# Stepwise replacements in a nanobody designed against an archaeal cyclophilin-like protein

The starting design was a 126-residue nanobody (VHH) that placed all three CDR loops against a cyclophilin TM1367-like domain-containing protein from a Candidatus Bathyarchaeota archaeon. All structures and outcomes here were computed, not measured, and real binding may differ.

Target sequence, possibly a single domain: MAVSKIPVKIIVEGLEESEGVLARILSPRTVDAIVRLLPLEGRAGVWQGGVYFAVPLKMGAEKPRETVKMGDLAYWPLGSAFCIFFEDMRPHTPVNLIGQITGSIEVFRRVRSGMRIRVERRID

Starting nanobody: QVQLVESGGGLVQAGGSLRLSCAASGRTDSLFAMGWFRQAQGKEREFVATIFLTGGNTYYTNSVKGRFTISRDDATNTVYLQMNSLKPEDTAIYYCAAAEPLGNMDPAPSDNYAYWGQGTQVTVSS

Modelled complex:
């Protein structure tokens, strides 16, 4: 019984909680690897249009994308990082799309460098 | 904070090799990336190489690929730049830089690095 979409909670300390979904169809090997590592936690890095934190995963490109849209979740191979985009943009190096935000996107605009982010599987 | 100290610069003939070292001290547990920039006389500082400390991935400017190797000692807070097949155009002051994390997920712009060493001169003679 394969689950093609995996709901997650995204928790930034000091801010309201948000939600997302990881979707195997976007990057099956990357999504499977990330799901096996949940829950994930790290300190935020911030760039224009996005937030990231490092994860203990080393993977190469999978269906790499040079552009992303507001609300995309991705794995960034170069930095070994989980990325959350709150604007359309072109990342400096390609990313593996892994899912979408389904809750508040606005919370991520208020993330500052160094804040803790946690992603965990939401159990139904 | 983080302090960075470079060493290993010097004078070398074209075709030769040098290894630069950058020792990091202070609050280093939070560093995301360390890298090297260089500045030739009369030119803007340019990106050379970065190593990402969490995953060990490396990223190089095109003109040094295949000739330079950035590495990290797992047991220490030291990053190395092994420079082989040196050319006169590699002559520059080489700066170590560190980020905690990278503010832009882009290793190339110098503005994305919060901490800097004072530099070490590399001179490559023809």
């Amino acid at each position: 019984m394969a689950v093609s979409k995996i709901p997650v909670k995204i928790i930034v300390e000091g801010l309201e909680e948000s939600e997302g979904v990881l979707a195997r169809i976007l990057s099956p090997r990357t999504v499977d690897a990330i799901v096996r590592l949940l829950p994930l936690e790290g300190r935020a890095g911030v760039w224009q249009g996005g937030v990231y934190f490092a994860v203990p995963l080393k993977m190469g490109a999978e269906k790499p994308r040079e552009t992303v849209k507001m609300g995309d979740l991705a794995y960034w191979p170069l930095g070994s990082a989980f990325c959350i985009f709150f604007e359309d943009m072109r990342p400096h190096t390609p990313v593996n799309l892994i899912g979408q935000i389904t809750g508040s996107i606005e919370v991520f605009r208020r993330v500052r460098s160094g804040m803790r982010i946690r992603v965990e599987r939401r159990i139904d | 904070q983080v302090q960075l100290v470079e060493s290993g610069g010097g004078l070398v003939q074209a075709g030769g090799s040098l290894r630069l070292s950058c020792a990091a001290s202070g609050r280093t547990d939070s560093l995301f990336a360390m890298g090297w920039f260089r500045q030739a006389q009369g030119k803007e500082r340019e990106f050379v190489a970065t190593i990402f400390l969490t995953g060990g991935n490396t990223y190089y400017t095109n003109s040094v690929k295949g000739r330079f190797t950035i590495s990290r000692d797992d047991a220490t807070n030291t990053v190395y730049l092994q420079m082989n097949s040196l050319k006169p155009e590699d002559t520059a002051i080489y700066y170590c830089a560190a980020a905690e994390p990278l503010g832009n997920m882009d290793p190339a712009p110098s503005d994305n690095y919060a901490y800097w060493g004072q530099g070490t001169q590399v001179t490559v003679s023809s």

Numbering runs sequentially along each chain rather than by an antibody scheme. In CDR1, F32 lay against target Y52, A54 and G79. CDR2 covered the target's short P77–G79 helix and its surroundings: binder F52 met target W76, L78 and G79, while binder N57 hydrogen-bonded to the helix backbone and to target S80. CDR3 reached an aromatic patch formed by target W47, Y52 and W76, as well as the target loop residue H92.

Each step changed the binder and was compared with the reference, the best design up to that point.

(1) M105G was computed to be strongly unfavorable. The methionine had rested against target W47, Y52 and W76, and without it the nanobody could not be placed reliably. Its flexible, nonpolar side chain probably helped anchor the starting form of CDR3 on these rings.

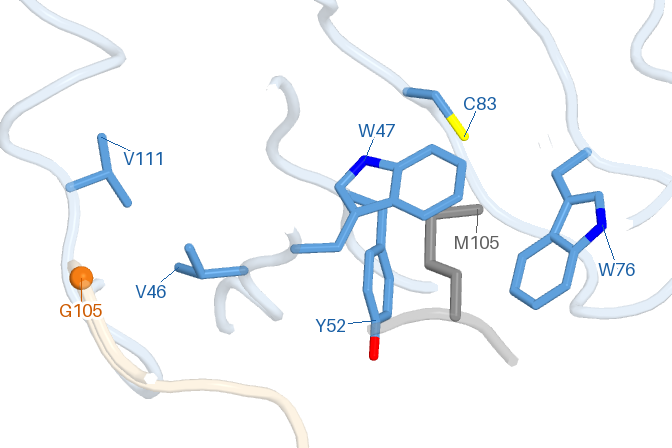
M105G laid onto the reference pose near target W47, Y52 and W76, with the old side chain in gray, the new residue in orange and target residues in blue. The close-ups each come from a single predicted structure, whose polar contacts are dashed; the description keeps to bonds found in a majority of the models.

(2) The predicted effect of L102I was about neutral, and the reference stayed. The backbone hydrogen bond from leucine to target Y52 gave way to a marginal contact, and binder Y59 lost its bond to target H92. The contacts do not explain why these losses were tolerated.

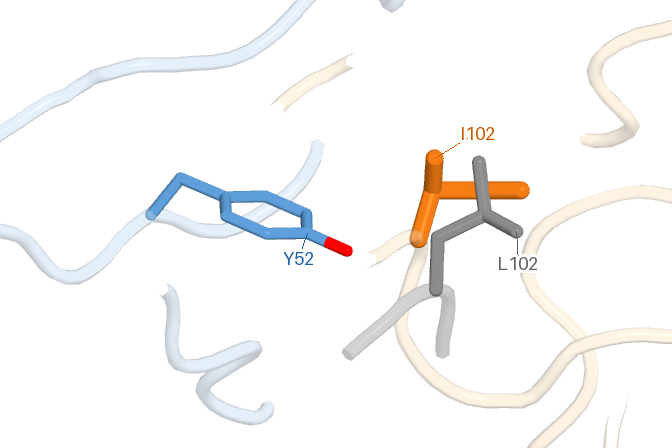
L102I beside target Y52.

(3) Y59N + M105I had a large negative predicted effect. Binder Y59 had contacted target L78 and bonded to target H92, while M105 had covered the aromatic patch. The variant had no dependable binding geometry, which could reflect the missing ring, the shorter and branched isoleucine, or both.

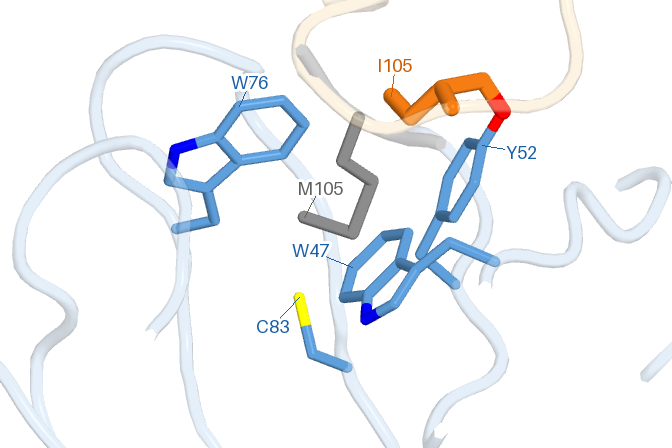
M105I near target W47, Y52, W76 and C83.

(4) G55S + T58S made little computed difference and was not kept. S55 retained the backbone bond to target K58, added a bond to the backbone of target L78 and met target G79; binder position 58 remained peripheral. Binder T54 gained a bond to the backbone of target G79, but binder Y59 lost its packing against target L78, perhaps offsetting the gains.

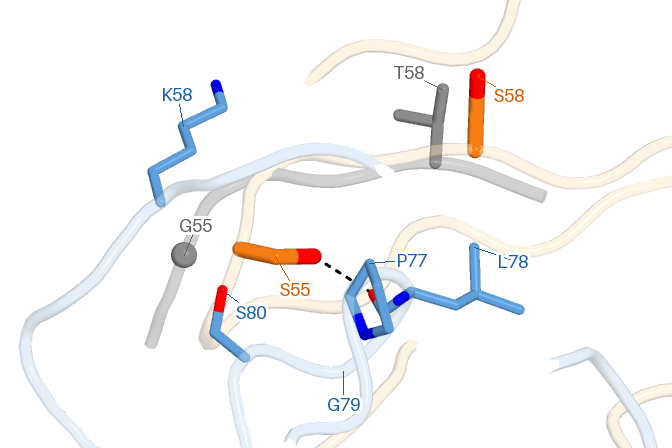
G55S + T58S near target K58 and P77–S80.

(5) P101S + M105G was computed to be favorable and became the reference. Serine settled against target G45, which proline had only grazed, while G105 made little contact with the aromatic patch. Since this variant differed from step 1 only by P101S, serine accounted for the recovery. Removing proline's backbone constraint may have let the loop sit without a methionine anchor.

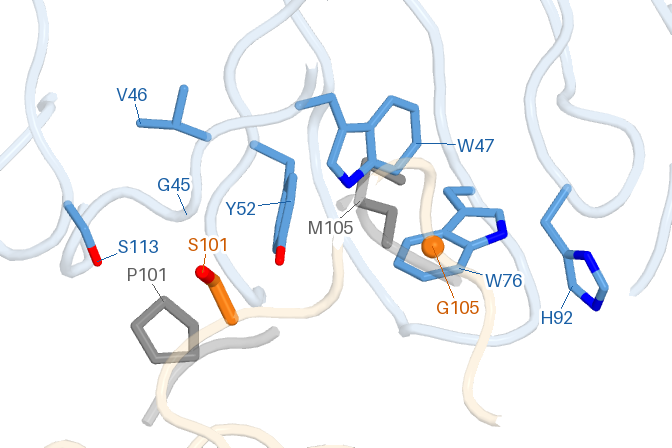
P101S + M105G near target G45, W47, Y52, W76 and H92.

(6) For L102N + G105D, the predicted effect was strongly negative. L102 had bonded to target Y52 through its backbone, and G105 had skimmed the target's tryptophans; the variant could not be positioned with confidence. Burying an amide or a carboxylate near these rings may be costly, though neither was tested alone.

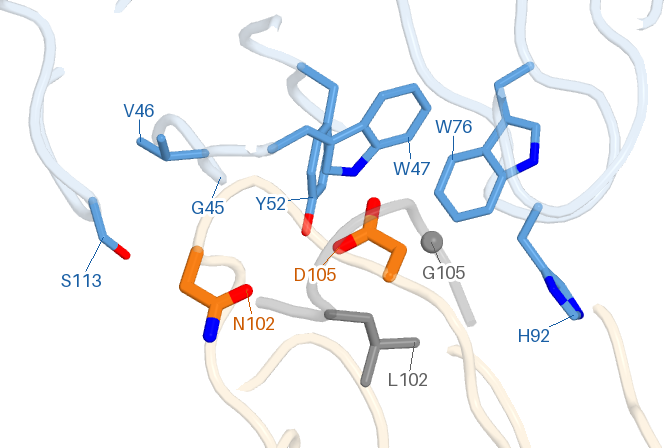
L102N + G105D laid onto the reference pose near target W47, Y52, W76 and H92.

(7) G105R was computed to be unfavorable. Despite its length, arginine only brushed target W47 and H92. Binder F52, T54 and G55 gained contacts, but F32 and Y59 lost packing against the target helix, and L102 lost its bond to target Y52. The bulky, charged side chain apparently shifted the interface while contributing little itself.

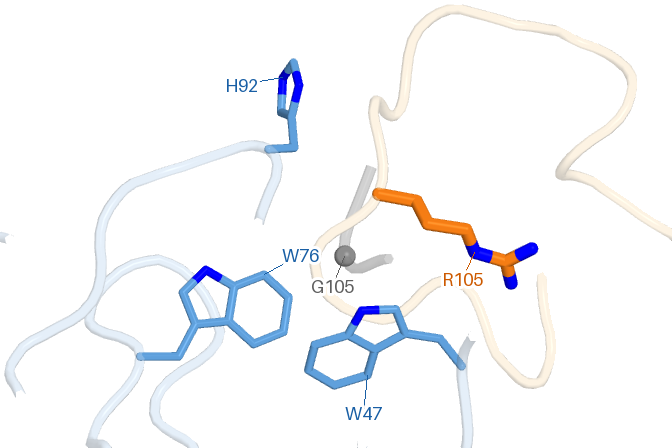
G105R near target W47, W76 and H92.

(8) A large negative effect was predicted for F52L + D106R. Binder F52 had covered target L78 and G79, and D106 had leaned on target H92. No reliable placement remained, and the loss of the ring could not be separated from the charge reversal.

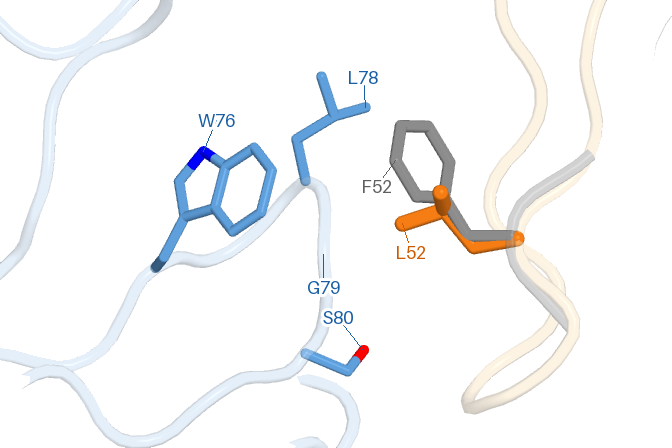
F52L laid onto the reference pose near target W76, L78, G79 and S80.

(9) S101Y + N104V was computed to be highly unfavorable. S101 had fitted against target G45, and N104 had shared a main-chain hydrogen bond with target H92. The variant's placement was uncertain; tyrosine may have crowded the target strand, or branched valine may have distorted the binder loop.

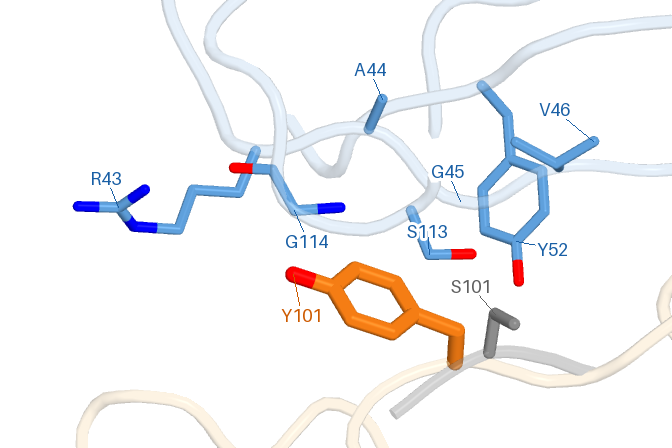
S101Y near target R43–V46, Y52 and S113.

(10) The predicted effect of G55D + G105M was negative. Both glycines had made only light contact, whereas D55 bonded to target S80 and M105 nestled among target W47, W76, F85, M89, P91 and V95. Binder S101 also gained packing against target Y52, but binder N57 lost its bond to target S80. Competition for that serine may have outweighed the added packing, although neither replacement was isolated.

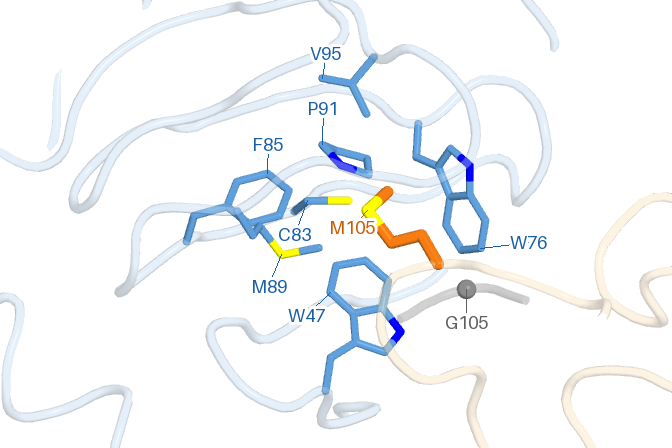
G105M among target W47, W76, F85, M89, P91 and V95.

(11) L102I was computed to be favorable and was carried forward. The backbone at this position now bonded to target W47 as well as Y52. The same replacement had been neutral in step 2, so isoleucine's branching probably set up a useful backbone shape only in the loop remodelled at step 5.

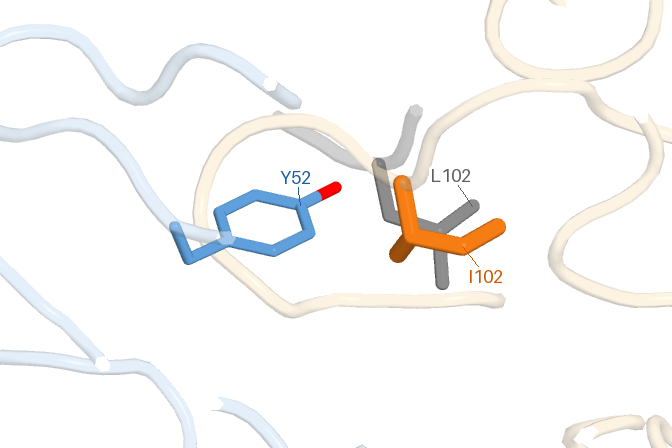
L102I next to target Y52.

(12) D106G + S110A had a large positive predicted effect and gave the next reference. Glycine gave up most of aspartate's contact with target H92, while binder N104 gained packing against target W47. Position 110 had no persistent target contact before or after. Added flexibility may have let N104 settle, but the two replacements were not separated.

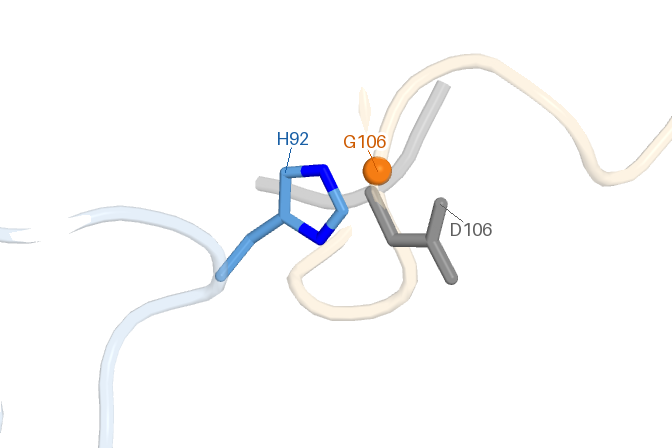
D106G beside target H92.

(13) N57Y was computed to be strongly unfavorable. Asparagine had bonded to target S80 and to the backbone of target P77 and L78, and no trustworthy placement emerged without it. A large ring presumably could not reproduce the compact amide's hydrogen bonds at the helix.

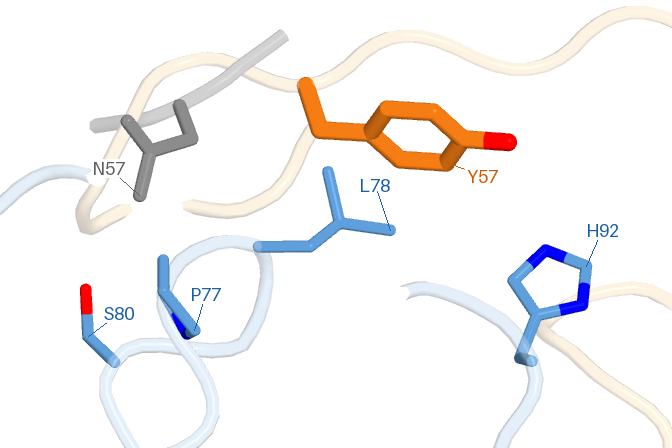
N57Y near target P77, L78, S80 and H92.

(14) With I102Y, the predicted effect was strongly negative. The backbone bond to target Y52 survived but the one to target W47 vanished, and a new bond from binder N104 to the backbone of target Q48 did not compensate. This was consistent with isoleucine acting through loop shape.

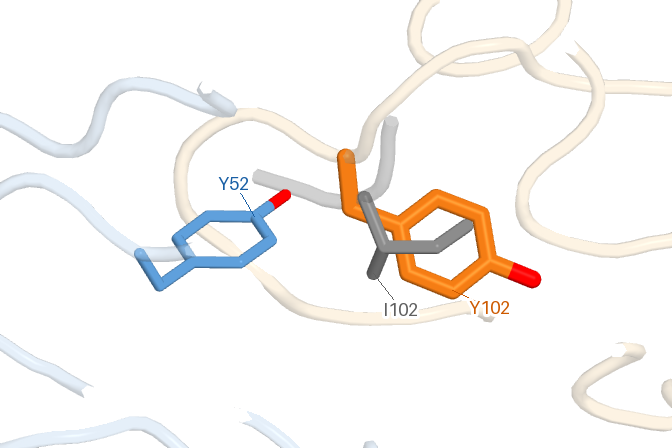
I102Y beside target Y52.

(15) P107T was computed to be very unfavorable. Proline had rested against target H92, whereas the threonine variant could not be docked reliably. The ring may have supplied both a packing surface and stiffness after two consecutive glycines.

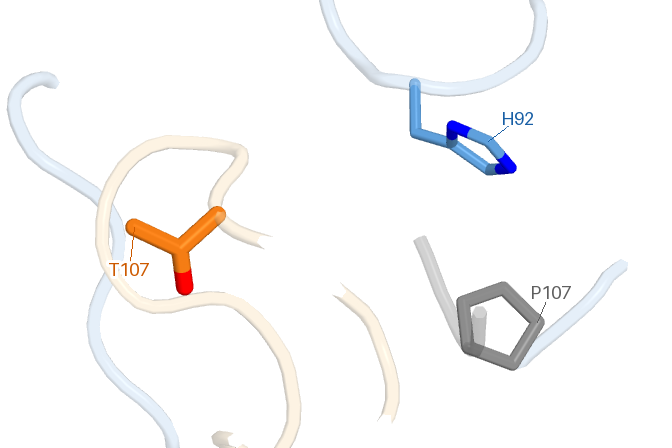
P107T laid onto the reference pose beside target H92.

(16) S101P + G106D, which restored two starting residues, had a large negative predicted effect. Position 101 touched the target only lightly in either form. D106 regained contact with target H92, and binder N104 gained a main-chain bond to that histidine but lost its packing against target W47. This mirrored step 12, suggesting that the tryptophan contact mattered more; retaining A110 did not preserve the gain.

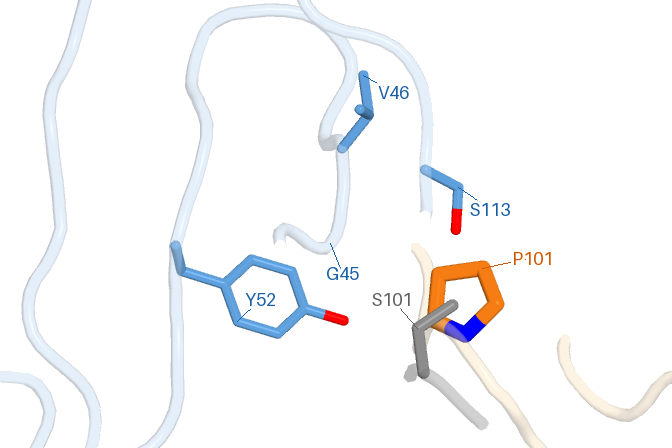
S101P near target G45, V46, Y52 and S113.

(17) N104Y was computed to be highly unfavorable. Tyrosine still met target W47 and M89, but lost asparagine's contact with target P91 and its bonds to the backbone of target R90 and H92. As at binder position 57, the site seemed to need a small hydrogen-bonding group more than added surface.

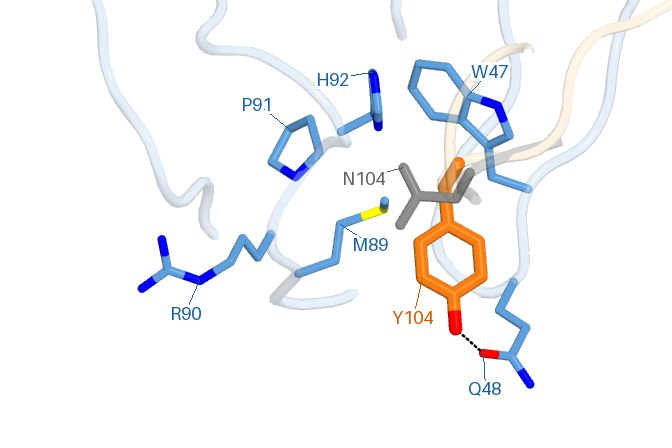
N104Y near target W47, Q48 and M89–H92.

The best design was the step 12 reference, carrying P101S + L102I + M105G + D106G + S110A. It was computed to be far more favorable than the start, and its interface was predicted with confidence.

Final nanobody: QVQLVESGGGLVQAGGSLRLSCAASGRTDSLFAMGWFRQAQGKEREFVATIFLTGGNTYYTNSVKGRFTISRDDATNTVYLQMNSLKPEDTAIYYCAAAESIGNGGPAPADNYAYWGQGTQVTVSS

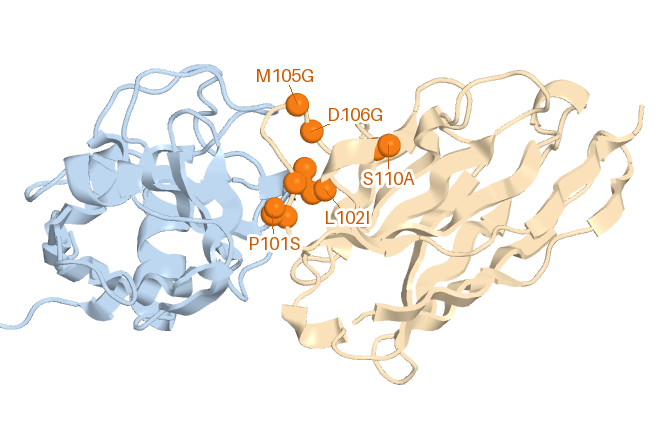
The whole final complex, with the target in pale blue, the binder in pale orange and side chains that differ from the start as orange spheres.

Against this target, the predictions favored keeping aromatic side chains around the short helix: binder F32 on target Y52, A54, W76 and G79, binder F52 on target L78 and G79, and binder Y59 on target L78 and H92. Binder T54 added contact with target A54, though none of these four positions was varied alone. The predictions also favored compact amides at binder positions 57 and 104, each bonding to the target backbone, with N104 also lying against target W47.

In the rest of CDR3, the preferred combination was isoleucine at 102, its backbone bonded to target W47 and Y52, proline at 107 against target H92, and small residues at 101, 105 and 106. Glycine at 105 was favored only alongside serine at 101. The predictions disfavored tyrosine at 57, 102 or 104, threonine at 107 and the variants with a charge at 105, and they did not reliably reward extra contacts.